The target is a DUF6471 domain-containing protein from Gammaproteobacteria.

Target sequence: MKPEQSAQNKRNLAQYRMAISRFIRSAMILKNKRYEDLAAELELRGIVLTSENLRSKVSKGAFAADLLLVIVDILDMNDEALLQIQKLQREQSD

Starting minibinder sequence: SLSEAGMSKENQKVVRRLLRKHRKPIRKFIRAKYKSGDEEVFLEELANELINLAVDSDDPDIRKLMLELSDRQWKFVAKIAFREYLAEQ

Computed backbone of the complex, before any changes:
Amino acid sequence: MKPEQSAQNKRNLAQYRMAISRFIRSAMILKNKRYEDLAAELELRGIVLTSENLRSKVSKGAFAADLLLVIVDILDMNDEALLQIQKLQREQSD
Amino acid sequence: SLSEAGMSKENQKVVRRLLRKHRKPIRKFIRAKYKSGDEEVFLEELANELINLAVDSDDPDIRKLMLELSDRQWKFVAKIAFREYLAEQ
């Protein structure tokens, strides 16, 4: 992959990372959840992350799709997540 | 100003409360993360930190700012917090 295409890929994907981040943090507010609540729910499912580690991952939108799916499931947003993330990504240019 | 960012008077009041209530962690973040010459990247990082402080706040009005403010407005809040930090140095 040529360097200028790699840089363009990073810029384009960064928009999705930020959309994921804003979606998760907004969903937390809607569901009255804090990072410590998410960490506790993850632990019940056998996934151990500190609230600080989780906060860092969520704020950056930089985690694997499997963790994203678990978080979306904990937040009970499975039906909404994809469309809302896409809407947020489109709005970042405004 | 916050009104120039298109922010309602009620949200401006809540933003000022966020900045006052979380002043210590905000100033600590700025001291730890600011690098001269990278201000735009720093302001995006600061905005992201302000959002996380709001999400974790005990004040429900501060938490609801996540539903009220756009990314552009959060960056403007970061600019104000940074300007206030610099004025106090």
């Amino acid at each position: 992959m040529k360097p200028e295409q790699s840089a363009q890929n990073k810029r384009n994907l960064a928009q999705y990372r930020m959309a994921i981040s804003r979606f998760i943090r907004s969903a937390m507010i809607l569901k009255n959840k804090r990072y410590e609540d998410l960490a506790a729910e993850l632990e019940l499912r056998g996934i151990v992350l500190t609230s600080e580690n989780l906060r860092s991952k969520v704020s950056k939108g930089a985690f694997a799709a499997d963790l994203l799916l678990v978080i979306v499931d904990i937040l009970d947003m499975n039906d909404e997540a994809l469309l809302q993330i896409q809407k947020l990504q489109r709005e970042q240019s405004d | 100003s916050l009104s120039e960012a298109g922010m309602s008077k009620e949200n401006q009041k809540v933003v000022r409360r966020l900045l006052r209530k979380h002043r210590k962690p905000i100033r600590k973040f700025i001291r730890a993360k600011y690098k001269s010459g990278d201000e735009e990247v720093f302001l995006e990082e600061l905005a992201n930190e302000l959002i996380n402080l709001a999400v974790d706040s005990d004040d429900p009005d501060i938490r609801k700012l996540m539903l009220e403010l756009s990314d552009r407005q959060w960056k403007f809040v970061a600019k104000i917090a940074f300007r206030e930090y610099l004025a106090e140095q």

All structures and shifts in binding described here come from computation, not measurement.

For the Met66Ala/Leu67Glu variant, we'd expect far weaker binding than for the starting design, our initial reference. In the binder's third helix, Met66 lies against target Arg22, Arg25 and Ile29, while Leu67 covers target Ser26, Ile29 and Leu30. The variant cannot be placed reliably on the target, probably because alanine removes nonpolar surface and glutamate brings a charge to a greasy patch.

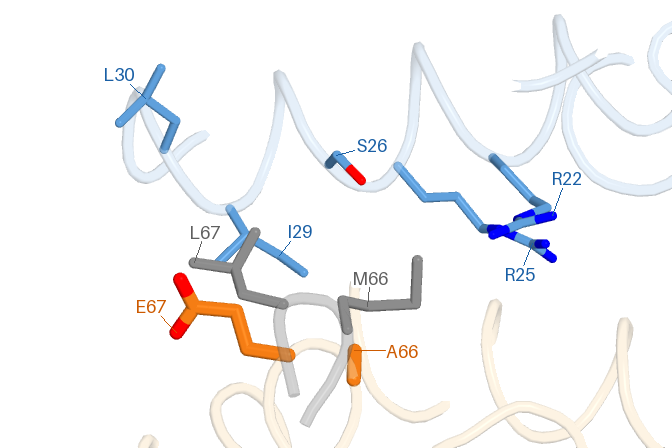
Met66Ala/Leu67Glu beside target Arg22, Arg25, Ser26, Ile29 and Leu30, with old side chains gray, new ones orange and target residues blue. Only one of the repeated predictions is pictured each time, with dashes for its possible hydrogen bonds; the text follows the consensus of the predictions, so the two can differ.

Asp56Phe/Leu67Asp is computed to bind much more weakly than the reference. Binder Asp56 originally rests on target Tyr35 and makes a backbone hydrogen bond to target Arg34. No dependable complex emerges with the changes. A carboxylate in place of the leucine is a plausible cause, though the phenylalanine may contribute.

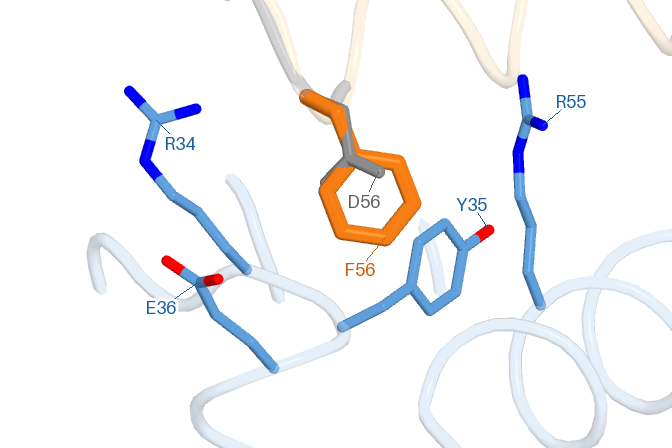
Asp56Phe, superposed on the reference complex, near target Arg34, Tyr35, Glu36 and Arg55.

The Asn48Phe/Glu49Lys variant's predicted grip is far looser than the reference's. In the binder's second helix, Asn48 hydrogen-bonds to target Arg25 and the Ser59 backbone, and Glu49 forms a salt bridge with target Arg55. The new arrangement is uncertain, but a phenyl ring cannot replace the amide's hydrogen bonds, and lysine would face a like charge.

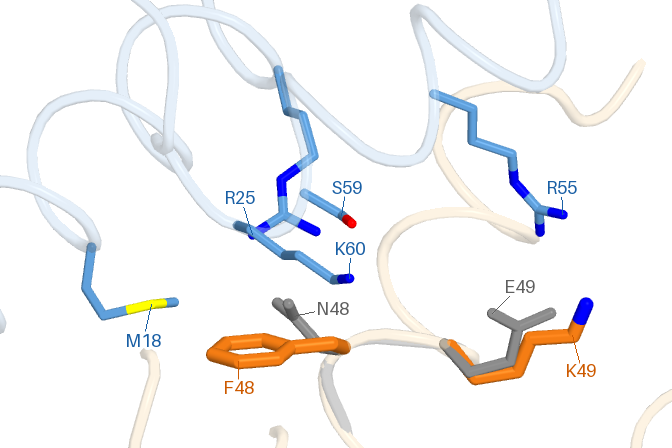
Asn48Phe/Glu49Lys, overlaid on the reference complex, near target Arg25, Arg55 and Ser59.

Asn52Asp/Lys64Leu is predicted to leave the binder better able to bind the target. Binder Asp52 keeps the asparagine's hydrogen bond to target Tyr35 and its packing against Tyr35 and Arg55, and adds a salt bridge to target Arg25. Binder position 64 only grazes target Ile29 with either side chain, so the new charge pair is the likelier explanation, though it is not tested alone. Nearby, binder Asp56 trades its hydrogen bond with target Arg34 for one to the Tyr35 backbone. This variant becomes the reference.

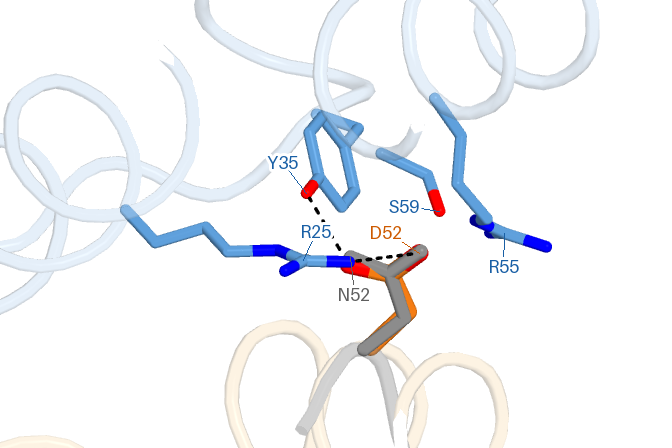
Asn52Asp among target Arg25, Tyr35, Arg55 and Ser59.

After Asp56Trp/Asp58Trp, the modelled affinity is lower. Binder Trp56 lies against target Tyr35 and Arg55 and makes a backbone hydrogen bond to Arg34, giving up the bond to the Tyr35 backbone. Binder loop position 58 still only brushes target Arg34. Despite some gains elsewhere, binder Asp52 and Val55 lose packing and Leu69 loses its backbone bond to target Arg22, suggesting that the bulk unsettles the fit.

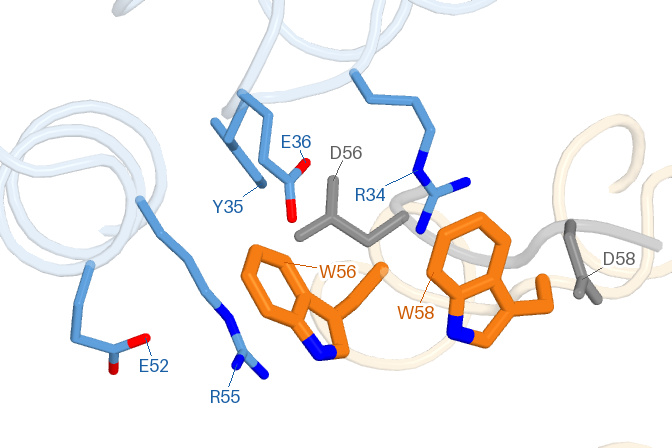
Asp56Trp/Asp58Trp near target Arg34, Tyr35 and Arg55.

For Val55Asn/Asp56Asn, we'd expect binding far below the reference's. Binder Val55 nestles among target Arg25, Met28, Ile29 and Tyr35, a largely nonpolar setting that probably suits an amide poorly. The second change removes a negative charge near target arginines. With no trustworthy structure for the complex, neither effect can be traced.

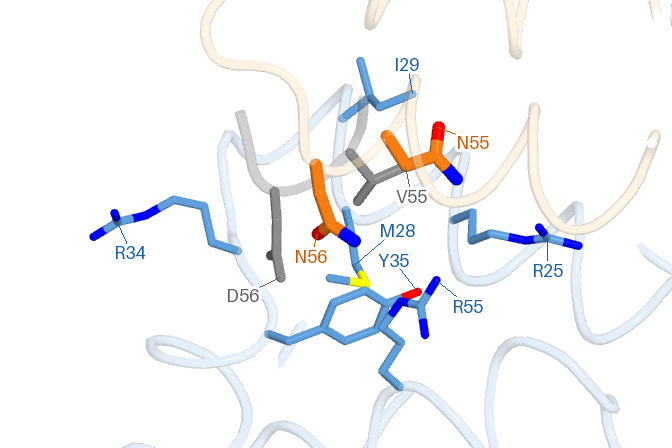
Val55Asn/Asp56Asn with target Arg25, Met28, Ile29 and Tyr35.

Asp52Gly/Met66Tyr gives much weaker computed binding. Binder Gly52 hardly reaches the target, losing the salt bridge to Arg25 and the hydrogen bond to Tyr35. Binder Tyr66 hydrogen-bonds to the target's Arg22 backbone and meets Arg25 and Ser26, but lacks methionine's contact with Ile29. The losses at either position could matter.

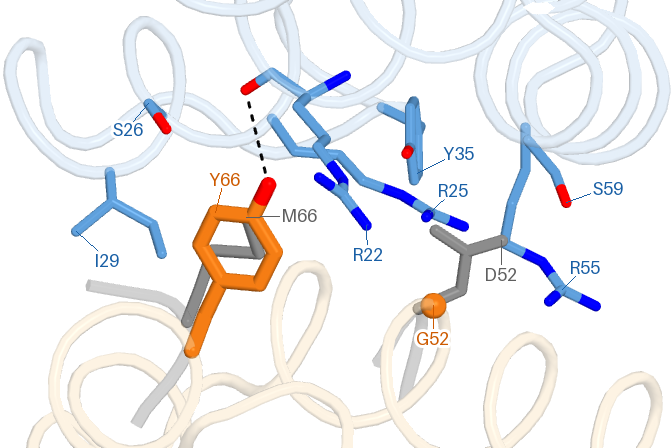
Asp52Gly/Met66Tyr with target Arg22, Arg25, Ser26, Ile29 and Tyr35.

The Asn48Tyr/Arg63Leu variant's modelled hold on the target is far looser. In the reference, binder Asn48 hydrogen-bonds to target Arg25, while binder Arg63 lies along target Ile29 and Arg34 and bonds to the backbone of Met28 and Lys33. The variant finds no convincing placement. Leucine's side chain cannot donate hydrogen bonds, and tyrosine may be too large for its site.

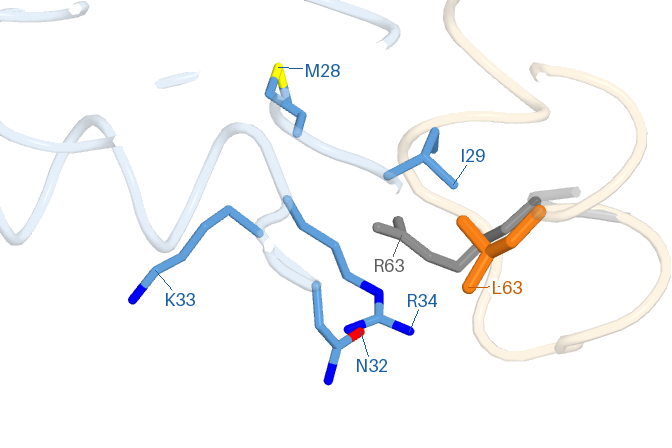
Arg63Leu, superposed on the reference complex, near target Met28, Ile29, Lys33 and Arg34.

Asn48Asp/Ile51Glu is expected to leave the binder much less able to bind. Both original residues engage target Arg25, the asparagine by hydrogen bonding and the isoleucine by packing. Acids might seem natural partners for it, yet no well-defined complex results. Perhaps the arginine needs nonpolar cover, or further carboxylates crowd the binder's own Glu49 and Asp52.

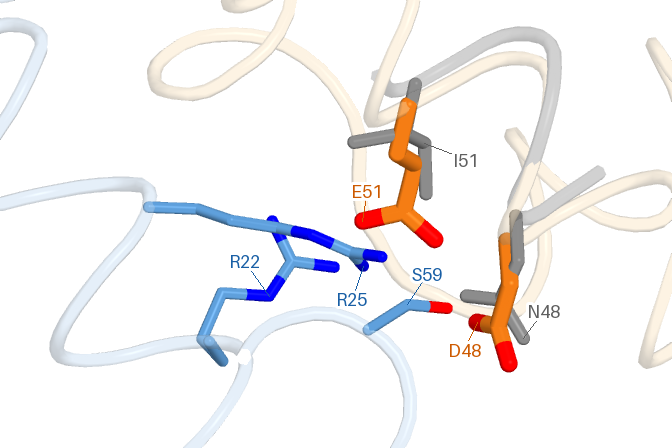
Asn48Asp/Ile51Glu near target Arg22, Arg25 and Ser59.

After Lys9Glu/Glu44Lys, the predicted affinity falls. Neither binder position touches the target consistently, before or after. Elsewhere, binder Asn48 and Asp52 gain hydrogen bonds to target Ser59, and Asp52 loses its packing against target Tyr35. These contacts do not explain the decline.

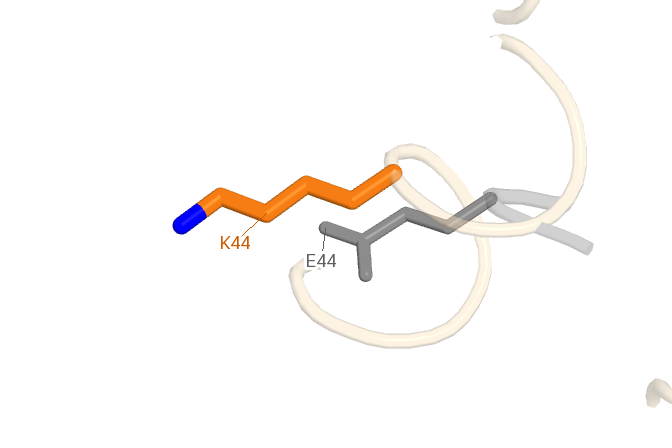
Glu44Lys, with no target residue near enough to draw.

For Asp56Glu/Asp71Pro, we'd expect stronger binding than the reference's. Binder Glu56 stays against target Tyr35, exchanging the hydrogen bond to its backbone for a salt bridge with target Arg55. In the binder's fourth helix, Pro71 rests against target Arg22, where aspartate made a salt bridge. Binder Val55 also slips off target Met28. Either the new charge pair or the proline's packing could supply the gain, and both changes enter the reference.

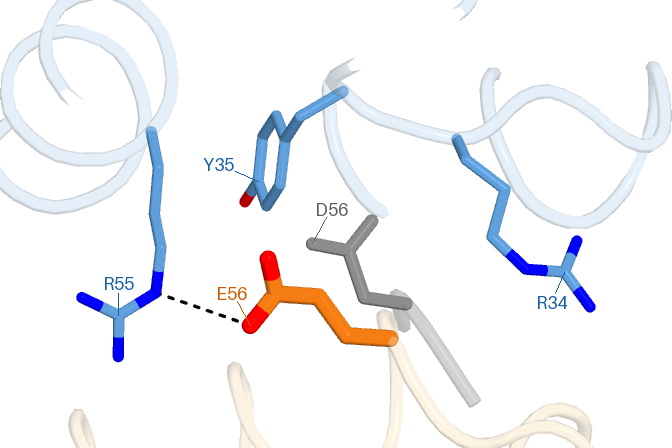
Asp56Glu beside target Arg34, Tyr35 and Arg55.

Met66Ala/Leu67Glu, made on this reference, is computed to weaken binding severely. The binder's methionine and leucine still cover the patch around target Ile29, and without them the complex is again poorly defined. The gains elsewhere apparently cannot make up for that nonpolar contact.

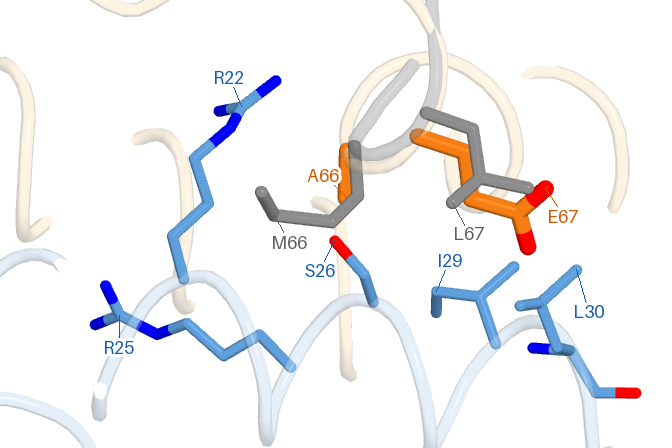
Met66Ala/Leu67Glu, overlaid on the reference complex, with target Arg22, Arg25, Ser26, Ile29 and Leu30.

The Asp52Asn/Glu56Asp variant's predicted grip is looser than the reference's. Both binder positions return to their starting residues. Asp56 manages the salt bridge to target Arg55 here too, so that pairing does not require glutamate's length. Asn52 hydrogen-bonds to target Arg25, Tyr35 and Ser59 but has no charge to offer Arg25. This points to the charge at position 52, without isolating it.

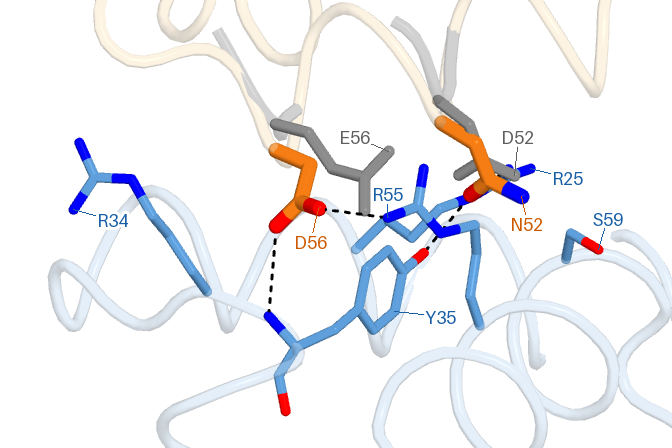
Asp52Asn/Glu56Asp among target Arg25, Tyr35, Arg55 and Ser59.

Asp52Tyr/Arg63Trp is predicted to leave the binder far less able to bind. It removes both the carboxylate paired with target Arg25 and the arginine that bonds to the target's Lys33 backbone. Where the rings would settle is unclear, but lost polar contacts and added bulk are both plausible costs.

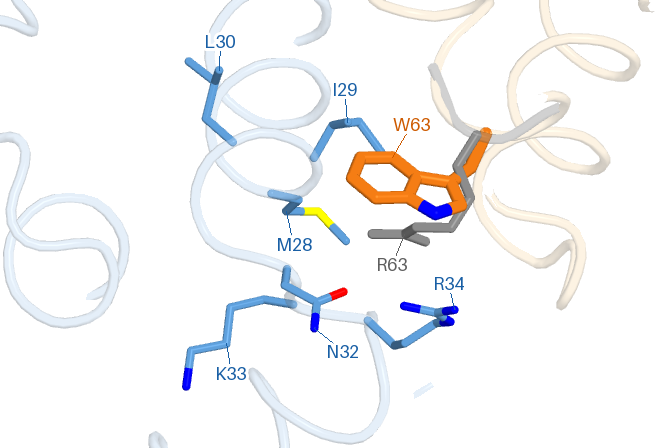
Arg63Trp, superposed on the reference complex, near target Ile29, Asn32, Lys33 and Arg34.

After Arg63Phe/Arg72Ser, the computed affinity is much lower. Binder Arg72 has no lasting contact with the target, so suspicion falls on Arg63, although the variant yields no reliable complex. Arg63 sits near the like charge of target Arg34, yet leucine, tryptophan and phenylalanine there all accompany large losses. Its hydrogen bonding to the target backbone may outweigh the repulsion.

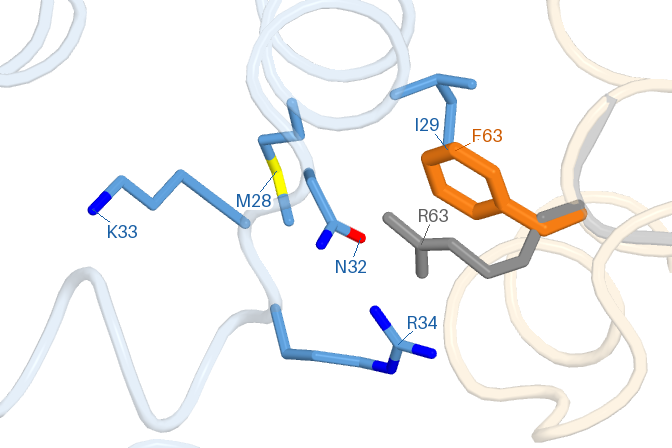
Arg63Phe, overlaid on the reference complex, near target Met28, Ile29, Lys33 and Arg34.

For Asn48Ser/Phe76Ala, we'd expect stronger binding than the reference's. Binder Ser48 keeps a hydrogen bond to target Arg25 and adds one to Ser59, while binder Glu56 loses its salt bridge to target Arg55. The small hydroxyl may fit this polar site better. Binder position 76 makes no persistent target contact as either residue, though an indirect effect remains possible. Both changes are carried forward.

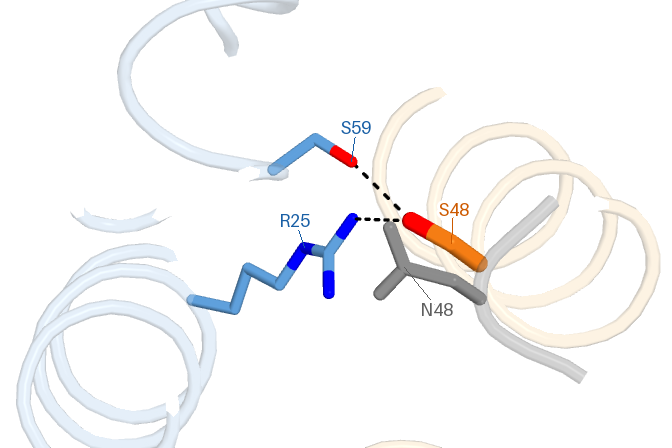
Asn48Ser beside target Arg25 and Ser59.

Met66Ile/Leu67Met gives far weaker computed binding. Binder Ile66 retains target Arg25 and Ile29 but no longer reaches Arg22, and binder Met67 retains target Ser26 and Ile29 but loses Leu30. Binder Val55 gains contact with target Tyr35, evidently too little to compensate. Since both replacements are hydrophobic, this patch seems to select for shape as well.

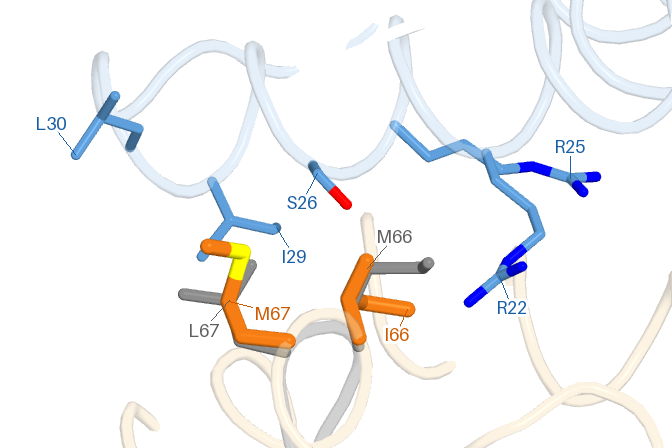
Met66Ile/Leu67Met with target Arg22, Arg25, Ser26, Ile29 and Leu30.

The Ser57Gln/Leu67Trp variant's modelled grip is much looser. Binder Ser57, in a loop, makes a backbone hydrogen bond to target Arg34, which glutamine could in principle keep. The likelier difficulty is fitting tryptophan where leucine meets target Ser26, Ile29 and Leu30, but the complex is too uncertain to confirm this.

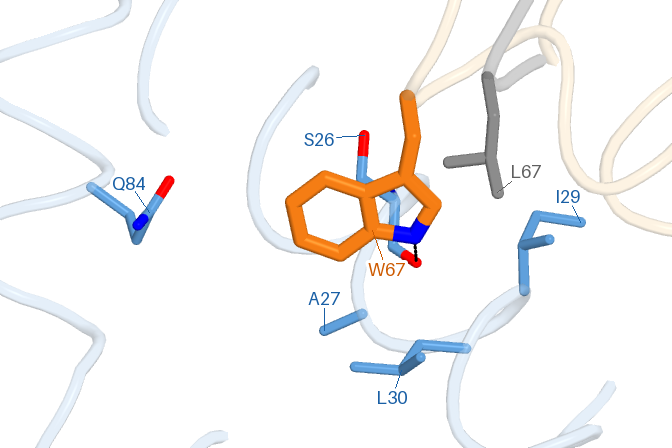
Leu67Trp near target Ser26, Ile29 and Leu30.

The best design overall carries Asn48Ser/Asn52Asp/Asp56Glu/Lys64Leu/Asp71Pro/Phe76Ala and is predicted to bind far better than the start.

Final sequence: SLSEAGMSKENQKVVRRLLRKHRKPIRKFIRAKYKSGDEEVFLEELASELIDLAVESDDPDIRLLMLELSPRQWKAVAKIAFREYLAEQ

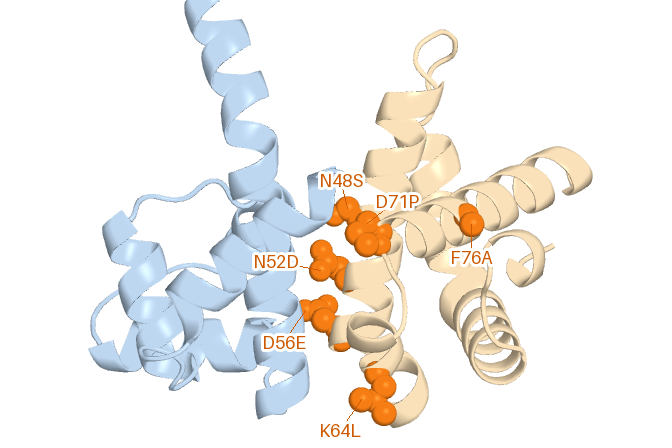
The final complex, with the target pale blue, the binder pale orange and side chains that differ from the start as orange spheres.

Against this target, the predictions favor a closely fitted nonpolar core with polar contacts around it. Binder Ile51, Val55, Met66 and Leu67 cover the target helix bearing Arg22, Arg25, Ser26, Ile29 and Leu30. Beside them, the favored binder has aspartate at 52 for target Arg25 and Tyr35, a small neutral hydrogen-bonding residue at 48 for target Arg25 and Ser59, and arginine at 63 for the target's Lys33 backbone. At the rim, binder Glu56 rests on target Tyr35, binder Ser57 makes a backbone bond to target Arg34, and binder Pro71 meets target Arg22.

Because the changes come in pairs, each single-position preference is an inference. With that caution, the predictions argue against polar or reshaped side chains in the binder's core, aromatic rings at 48, 52, 56 or 63, and adding acids simply because the target is rich in arginine.